# Side-chain edits in a minibinder against FtsQ

The target was the bacterial protein FtsQ.

Target sequence: MRTDINGAQEAYRRYPWIASVMVRRRFPDTVEVVLTERKPVARWGDHALVDGEGNVFEARLDRPGMPVFRGAEGTSAEMLRRYDEFSTVLAKQGLGIKEMTYTARSAWNVVLDNGITVRLGRETR

Starting minibinder sequence: QTPPTIEIRVRRLDEGPPPDYEIVEVDLYINGKLVLRERLKVSKGDLRIELLEMEIISEMPLSPEDMKKINKLFKAVALLVLQ

Backbone model:
């Protein structure tokens, strides 16, 4: 470990999987490094993930049961909140969400794990 | 044999803040064709759901068992409007 504590913290923060880093000296001659890893809860499009706080980071993870979110930049936290709300309601009927899309018209497309799509929002008829 | 495409469209019919319920329209599409439309009253306090109107648009036969599954699903997705 380098003795440059600030430099060590900066080096670790460059890795997308690291959520937080603390590097400090401990009496008598120890350097303590505490890392937390991001915990993804969904895919964000094809090339990124989103963690439980809504932070988007570029990484790949092939895990069964992970939903896919699609939306504009800056909507990830709102999509996560809506996902939690929708999942709570749907779980009472044994249903899960496979994919969720937030469109430019502030409408929602939800693909259920049984293949049915649900479209929420105003529709001009 | 390609499985049918099933889509449900859900929307609120009242645009202002309602007092203690929502009127929700739920449409079932099969392969892009509207088959069934229901209007539901969703009570906000206890989340009780009452069927106000049902319109069968297509002459597609729906068994009583199919209708039971559809109504259960409609109630679940209607509650998403409150989220």
């Amino acid at each position: 470990m380098r003795t440059d504590i600030n430099g060590a913290q900066e080096a670790y923060r460059r890795y997308p999987w690291i959520a937080s880093v603390m590097v400090r000296r401990r009496f008598p001659d120890t350097v303590e490094v505490v890392l937390t890893e991001r915990k993804p809860v969904a895919r964000w499009g094809d090339h990124a993930l989103v963690d439980g706080e809504g932070n988007v980071f570029e990484a790949r993870l092939d895990r069964p049961g992970m939903p896919v979110f699609r939306g504009a930049e800056g909507t990830s936290a709102e999509m996560l909140r809506r996902y939690d709300e929708f999942s709570t309601v749907l779980a009472k009927q044994g249903l899960g969400i496979k994919e969720m899309t937030y469109t430019a018209r502030s409408a929602w497309n939800v693909v259920l794990d049984n293949g049915i799509t649900v479209r929420l929002g105003r529709e001009t008829r | 044999q390609t499985p049918p495409t099933i889509e449900i469209r859900v929307r609120r019919l009242d645009e202002g803040p309602p007092p203690d319920y929502e009127i929700v329209e739920v449409d079932l599409y099969i392969n892009g064709k509207l088959v069934l439309r229901e209007r539901l009253k969703v009570s906000k306090g206890d989340l009780r759901i009452e069927l106000l109107e049902m319109e069968i648009i297509s002459e597609m036969p729906l068994s009583p068992e199919d209708m039971k599954k559809i109504n259960k699903l409609f109630k679940a997705v209607a509650l998403l409007v409150l989220q």

All structures and outcomes described here are predictions from a structural model, plausible but untested by experiment.

## Step 1: Val10Trp and Leu73Lys

Val10, in the binder's first strand, made backbone hydrogen bonds with target Arg119 and Gly121 and rested against target Leu120. Leu73, in the binder's helix, grazed target Leu95, Leu112 and Ile116. Much weaker binding was computed for Val10Trp with Leu73Lys, and the starting design remained the reference, the best design so far.

The variant could not be placed reliably on FtsQ. The indole may have crowded the paired strands, the lysine may have brought charge into a nonpolar patch, or both.

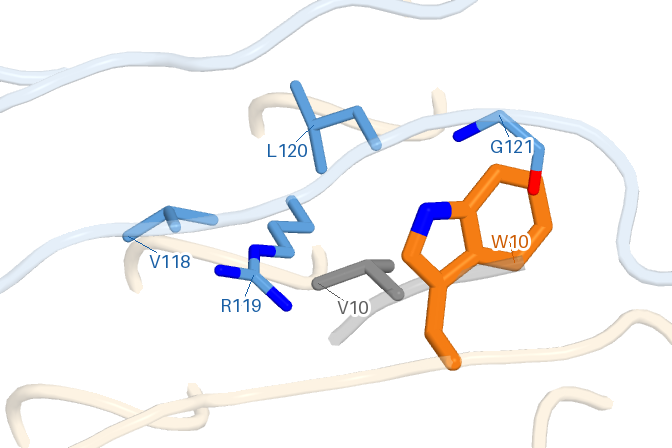
Val10Trp beside target Val118 to Gly121, with the old side chain gray, the new one orange and target residues blue. Throughout, dashed lines are the polar contacts of just the one model drawn; the description keeps to bonds found in a majority of the models.

## Step 2: Ile8Val and Tyr29Phe

Binder Ile8, in the first strand, lay against target Ile116, while Tyr29, in the second, had no persistent partner on FtsQ. The double variant's affinity was estimated to be close to that of the reference, and neither edit was kept.

Val8 lost the packing but preserved its backbone hydrogen bonds to target Thr117 and Arg119. Strand pairing apparently mattered more here than an extra methyl group.

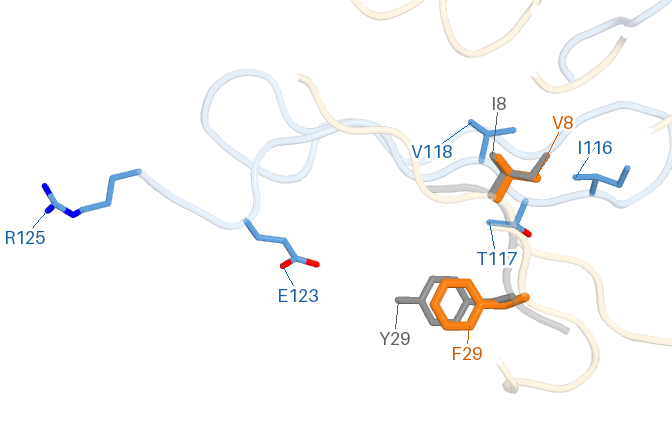
Ile8Val and Tyr29Phe with target Ile116, Thr117, Val118, Glu123 and Arg125.

## Step 3: Val77Ala and Leu80Ala

On the binder's helix, Val77 touched target Val118, and Leu80 sat among target Phe86, Val89, Leu90 and Leu120. Shortening both to alanine gave a far worse predicted binder, which was discarded.

No dependable binding arrangement emerged. The two edits probably removed too much of the nonpolar surface that seated the helix.

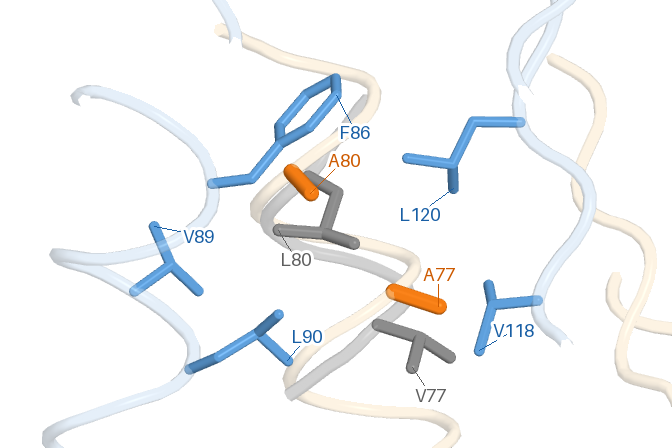
Leu80Ala and Val77Ala with target Phe86, Val89, Leu90, Val118 and Leu120.

## Step 4: Arg9Asp and Val77Ala

Arg9, in the binder's first strand, lay against target Arg119, bringing like charges together; helix residue Val77 contacted target Val118. Relative to the reference, predicted affinity with Arg9Asp and Val77Ala was higher, and this variant became the reference.

Asp9 formed salt bridges with target Arg119 and Arg125. Ala77 only brushed target Val118, which binder Ile8 now contacted. Turning repulsion into attraction was the likeliest benefit, although the edits were not tested separately. The tolerance of Ala77 also pointed to Leu80Ala as the main liability in step 3.

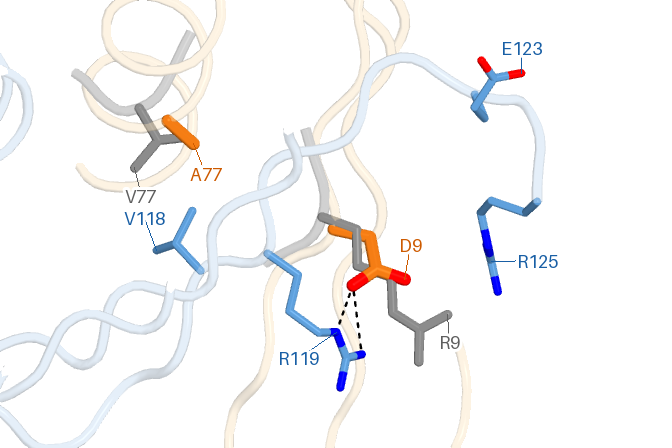
Arg9Asp and Val77Ala with target Val118, Arg119, Glu123 and Arg125.

## Step 5: Leu73Lys and Leu80Arg

In the new reference's helix, Leu73 leaned on target Ile116, and Leu80 occupied the pocket of target Phe86, Val89, Leu90 and Leu120. Far weaker binding was computed for Leu73Lys with Leu80Arg, so the reference stood.

The model found no convincing complex. Burying charges without compensating partners is costly, which plausibly made these side chains unsuitable for the helix's nonpolar face.

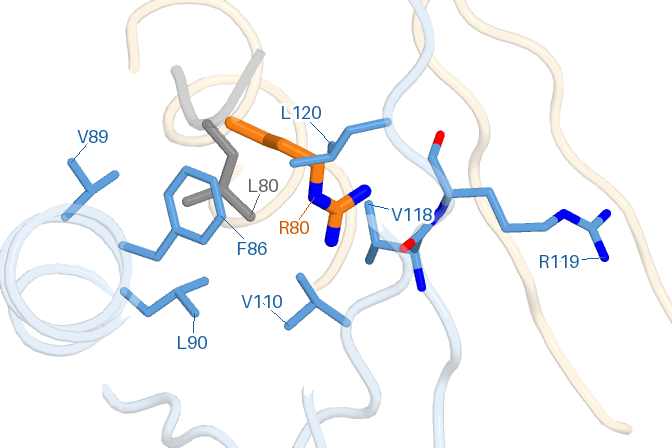
Leu80Arg, overlaid on the earlier design's pose, with target Phe86, Val89, Leu90, Val110 and Leu120.

## Step 6: Tyr29Gln and Leu80Val

Second-strand Tyr29 now touched and hydrogen-bonded to target Arg125, while Leu80 filled the pocket beside target Phe86. With Tyr29Gln and Leu80Val, affinity was estimated to be far below that of the reference, and both edits were dropped.

Gln29 lost target Arg125 and only skimmed target Arg119. Val80 retained the same pocket neighbours, but binder Gln83 came away from target Phe86 and Val89. The shorter, branched valine may have seated the helix differently, though losing the tyrosine could also have contributed.

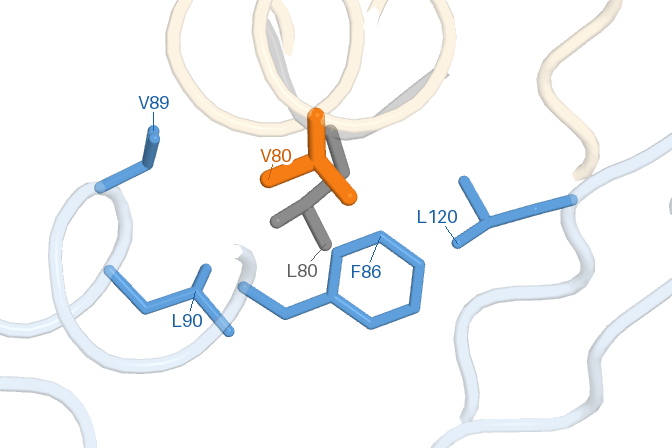
Leu80Val with target Phe86, Val89, Leu90 and Leu120.

## Step 7: Val10Ala and Arg11Ile

In the binder's first strand, Val10 contacted target Leu120, and Arg11 lay against the similarly charged target Arg125. Val10Ala with Arg11Ile made a better predicted binder, and both edits passed into the reference.

Ala10 gave up the side-chain contact but kept its backbone hydrogen bonds. Ile11 rested on target Arg125, which gained a salt bridge to binder Glu25. Relief of repulsion, an easier fit for the small alanine, or both could explain the gain.

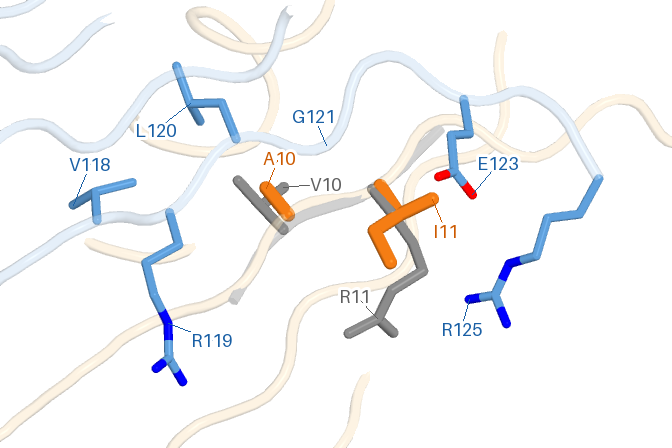
Val10Ala and Arg11Ile with target Val118 to Gly121, Glu123 and Arg125.

## Step 8: Ile11Arg and Glu25Arg

First-strand Ile11 and second-strand Glu25 both engaged target Arg125, through packing and a salt bridge respectively. With arginine at both positions, predicted affinity was similar to that of the reference, which was retained.

Both interactions disappeared, but binder Arg12 and Leu13 picked up contacts around target Arg122 and Glu123, including a backbone hydrogen bond. These may have compensated. The result also cautioned against crediting step 7 solely to the removal of Arg11.

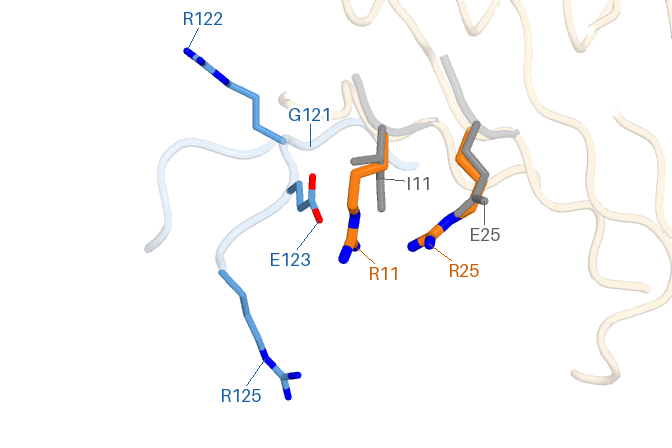
Ile11Arg and Glu25Arg with target Gly121, Arg122, Glu123 and Arg125.

## Step 9: Ala10Glu and Leu13Phe

Binder Ala10 paired through its backbone with target Arg119 and Gly121, and Leu13, in the following loop, touched target Arg125. Much weaker binding was computed for Ala10Glu with Leu13Phe, and neither was adopted.

The variant had no trustworthy docked structure. A carboxylate near target Leu120 may have been too large and too polar, consistent with step 1, but the phenylalanine's share could not be separated.

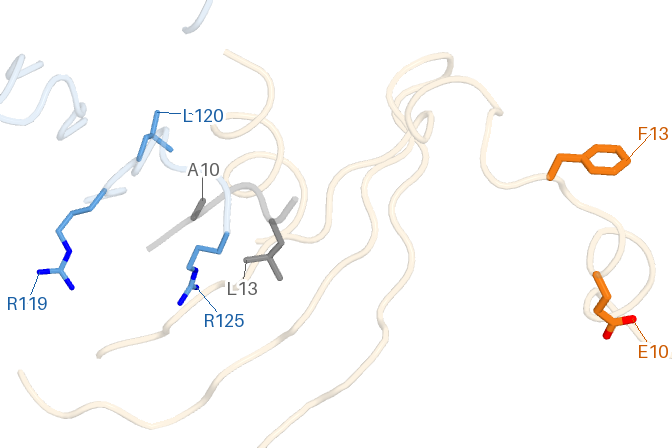
Ala10Glu and Leu13Phe, overlaid on the earlier design's pose, with target Arg119, Leu120 and Arg125.

## Step 10: Ala76Gly and Val81Trp

On the binder's helix, Ala76 lightly touched target Val89, Leu90 and Gln93, while Val81 met target Leu120. The affinity of the variant carrying Ala76Gly and Val81Trp was estimated to be far lower than that of the reference, and it was set aside.

Its position on FtsQ was left uncertain. Glycine tends to destabilize helices, and tryptophan may have exceeded the room beside target Leu120.

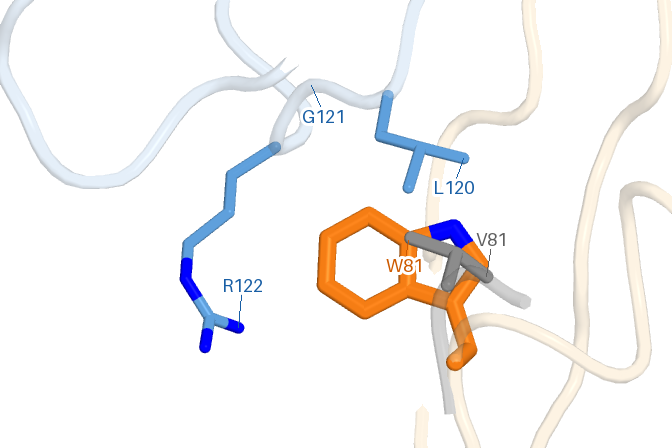
Val81Trp with target Leu120, Gly121 and Arg122.

## Step 11: Glu7Gln and Glu25Asp

Glu7 and Glu25, on the binder's first and second strands, formed salt bridges with target Arg119 and Arg125 respectively. Glu7Gln with Glu25Asp brought essentially no change in predicted binding, and the reference stayed.

Gln7 lay against target Thr117 and Arg119, Asp25 made no lasting contact, and binder Ile11 and Arg12 gained packing around target Arg122. Both salt bridges seemed replaceable, as solvent-exposed ion pairs often are.

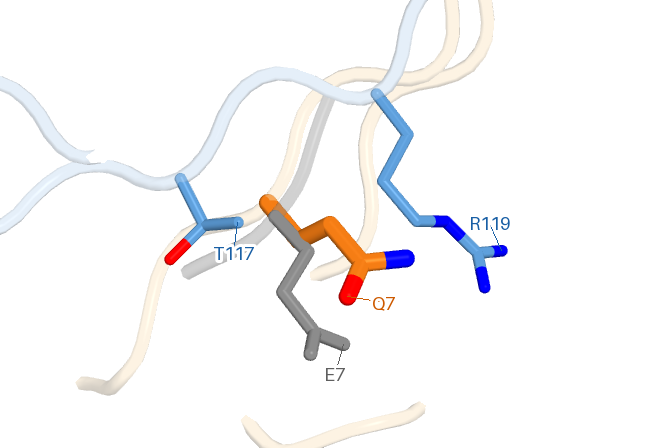
Glu7Gln with target Thr117 and Arg119.

## Step 12: Glu25Ala and Val81Phe

Second-strand Glu25 paired with target Arg125, and helix residue Val81 abutted target Leu120. Against the reference, predicted affinity with Glu25Ala and Val81Phe was much lower, so the pair was rejected.

Ala25 lost the salt bridge, while Phe81 reached target Gly121 as well as Leu120. Because steps 8 and 11 had tolerated losing that bridge, phenylalanine was the likelier cause. Like tryptophan, it may have been too bulky for the helix to sit well.

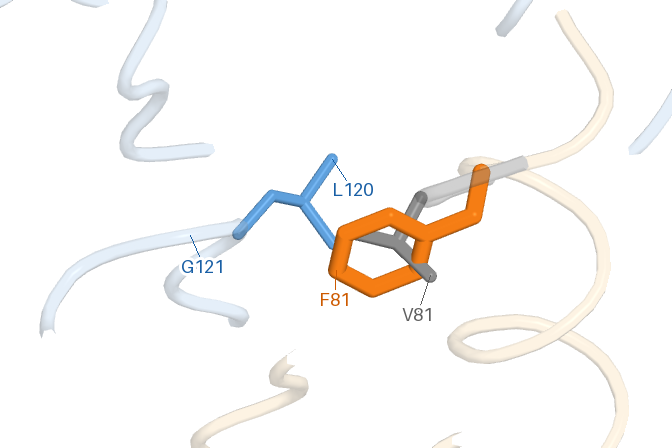
Val81Phe with target Leu120 and Gly121.

## Step 13: Ile11Trp and Glu15Arg

First-strand Ile11 contacted target Arg125; Glu15, in the binder's loop, had no regular contact with FtsQ. Roughly unaltered binding was computed for Ile11Trp with Glu15Arg, and neither was carried forward.

Trp11 spanned target Gly121 and Arg125. The latter gained a backbone hydrogen bond to binder Arg12 but lost its bridge to binder Glu25. Position 11 apparently had room for bulk, with gains and losses perhaps cancelling.

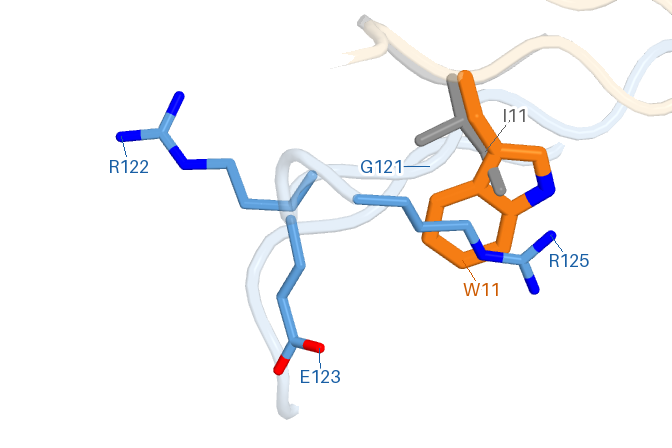
Ile11Trp with target Gly121, Arg122, Glu123 and Arg125.

## Step 14: Asp14Thr and Glu15Leu

In the binder's loop, Asp14 touched target Thr124, whereas Glu15 had no steady partner there. Affinity with Asp14Thr and Glu15Leu was estimated to be lower than that of the reference, which remained in place.

Neither new residue engaged the target consistently. The lost contact may have mattered, as may the removal of negative charge near an arginine-rich stretch of FtsQ.

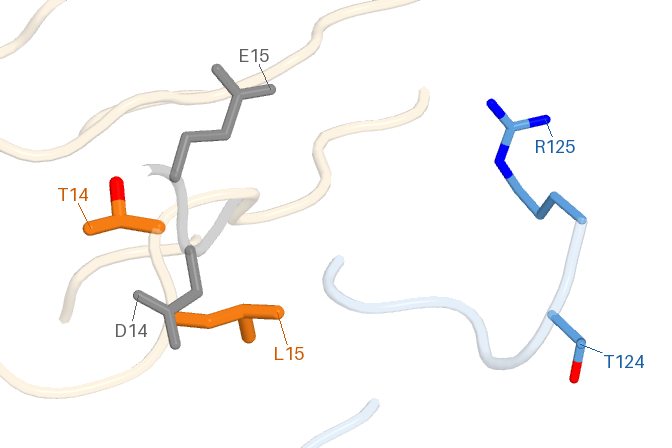
Asp14Thr and Glu15Leu with target Thr124 and Arg125.

## Step 15: Leu80Met and Val81Ala

Helix residue Leu80 sat in the target's hydrophobic pocket, with neighbouring Val81 against target Leu120. Leu80Met with Val81Ala left predicted binding about the same, and the reference was unchanged.

Met80 kept leucine's contacts and also reached target Val110, while Ala81 scarcely met target Leu120. A long, flexible nonpolar chain seemed an adequate substitute in the pocket, although opposing effects of the two edits remained possible.

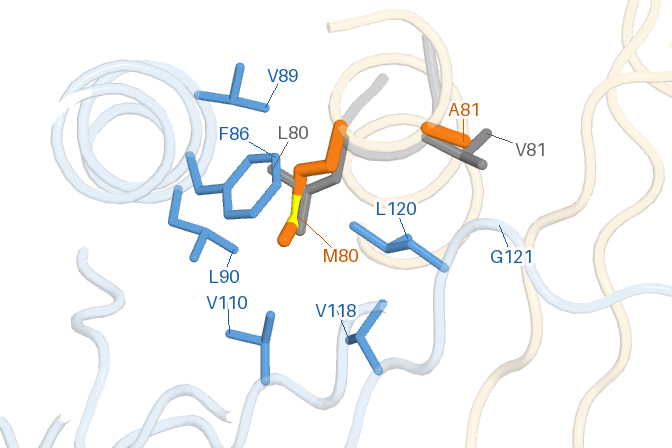
Leu80Met and Val81Ala with target Phe86, Val89, Leu90, Val110 and Leu120.

## Step 16: Ala10Gln and Leu73Thr

First-strand Ala10 hydrogen-bonded to the backbone of target Arg119 and Gly121, and helix residue Leu73 loosely bordered a patch including target Leu112, Asn114 and Ile116. Predicted affinity with Ala10Gln and Leu73Thr fell below that of the reference, and the edits were not kept.

Thr73 hydrogen-bonded to target Asn114 and contacted target Ile116. Gln10, however, lost its backbone bonds and only grazed target Arg122, while binder Val81 left target Leu120. Disrupted strand pairing was the likely cost, in keeping with the other variants bearing large residues at position 10.

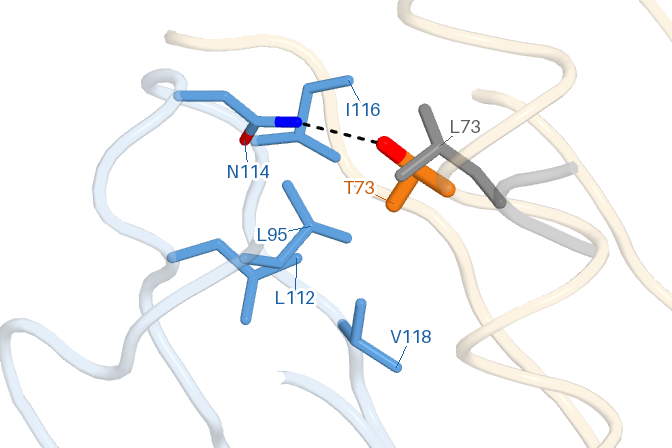
Leu73Thr with target Leu95, Leu112, Asn114, Ile116 and Val118.

## Step 17: Leu73Ile and Gln83Arg

Helix residue Leu73 made only glancing contacts around target Ile116. The binder's terminal Gln83 lay on target Phe86 and Val89, its backbone hydrogen-bonded to target Arg82 and Arg122. Nearly unaltered binding was computed for Leu73Ile with Gln83Arg, and the reference held.

Ile73 packed against target Leu112 and Ile116, whereas Arg83 retained only the contacts with target Arg82 and Val89. Closer packing at one site may have offset losses at the other.

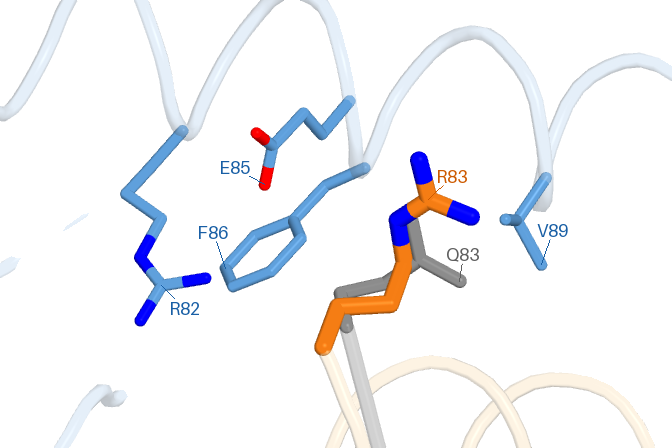
Gln83Arg with target Arg82, Glu85, Phe86 and Val89.

## The resulting design and what FtsQ favored

The best design overall came from step 7 and carried Arg9Asp, Val10Ala, Arg11Ile and Val77Ala. It was predicted to bind better than the starting design, with a confidently modelled interface.

Final sequence: QTPPTIEIDAIRLDEGPPPDYEIVEVDLYINGKLVLRERLKVSKGDLRIELLEMEIISEMPLSPEDMKKINKLFKAAALLVLQ

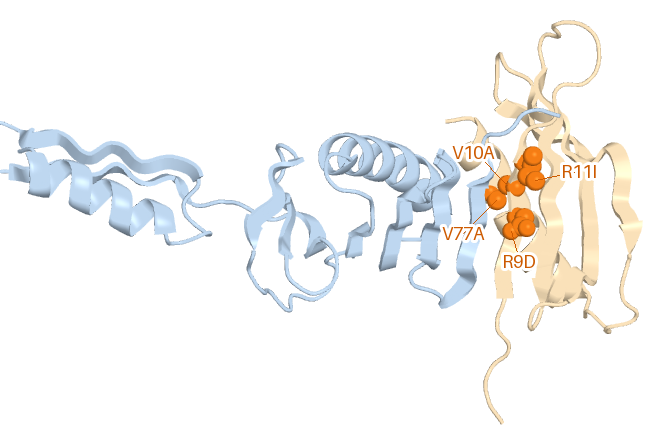
The final complex, with FtsQ pale blue, the binder pale orange and the side chains that differ from the start as orange spheres.

The predictions favored an interface built on a paired strand and a hydrophobic anchor. Binder positions 6, 8 and 10 supplied backbone hydrogen bonds to target Thr117, Arg119 and Gly121. That strand did best with an acidic residue at position 9, facing target Arg119, and a small one at position 10. On the helix, position 80 called for leucine or methionine among target Phe86, Val89, Leu90 and Leu120, supported by an aliphatic residue at 73 and small nonpolar ones at 77 and 81. Binder positions 7, 11 and 25 were more permissive.

The predictions disfavored large side chains at binder position 10, aromatics at 81, positive charge at 73 or 80, a shortened anchor at 80, and loss of both acidic residues at 14 and 15. Because the edits came in pairs, these preferences remained inferences, strongest where several variants agreed.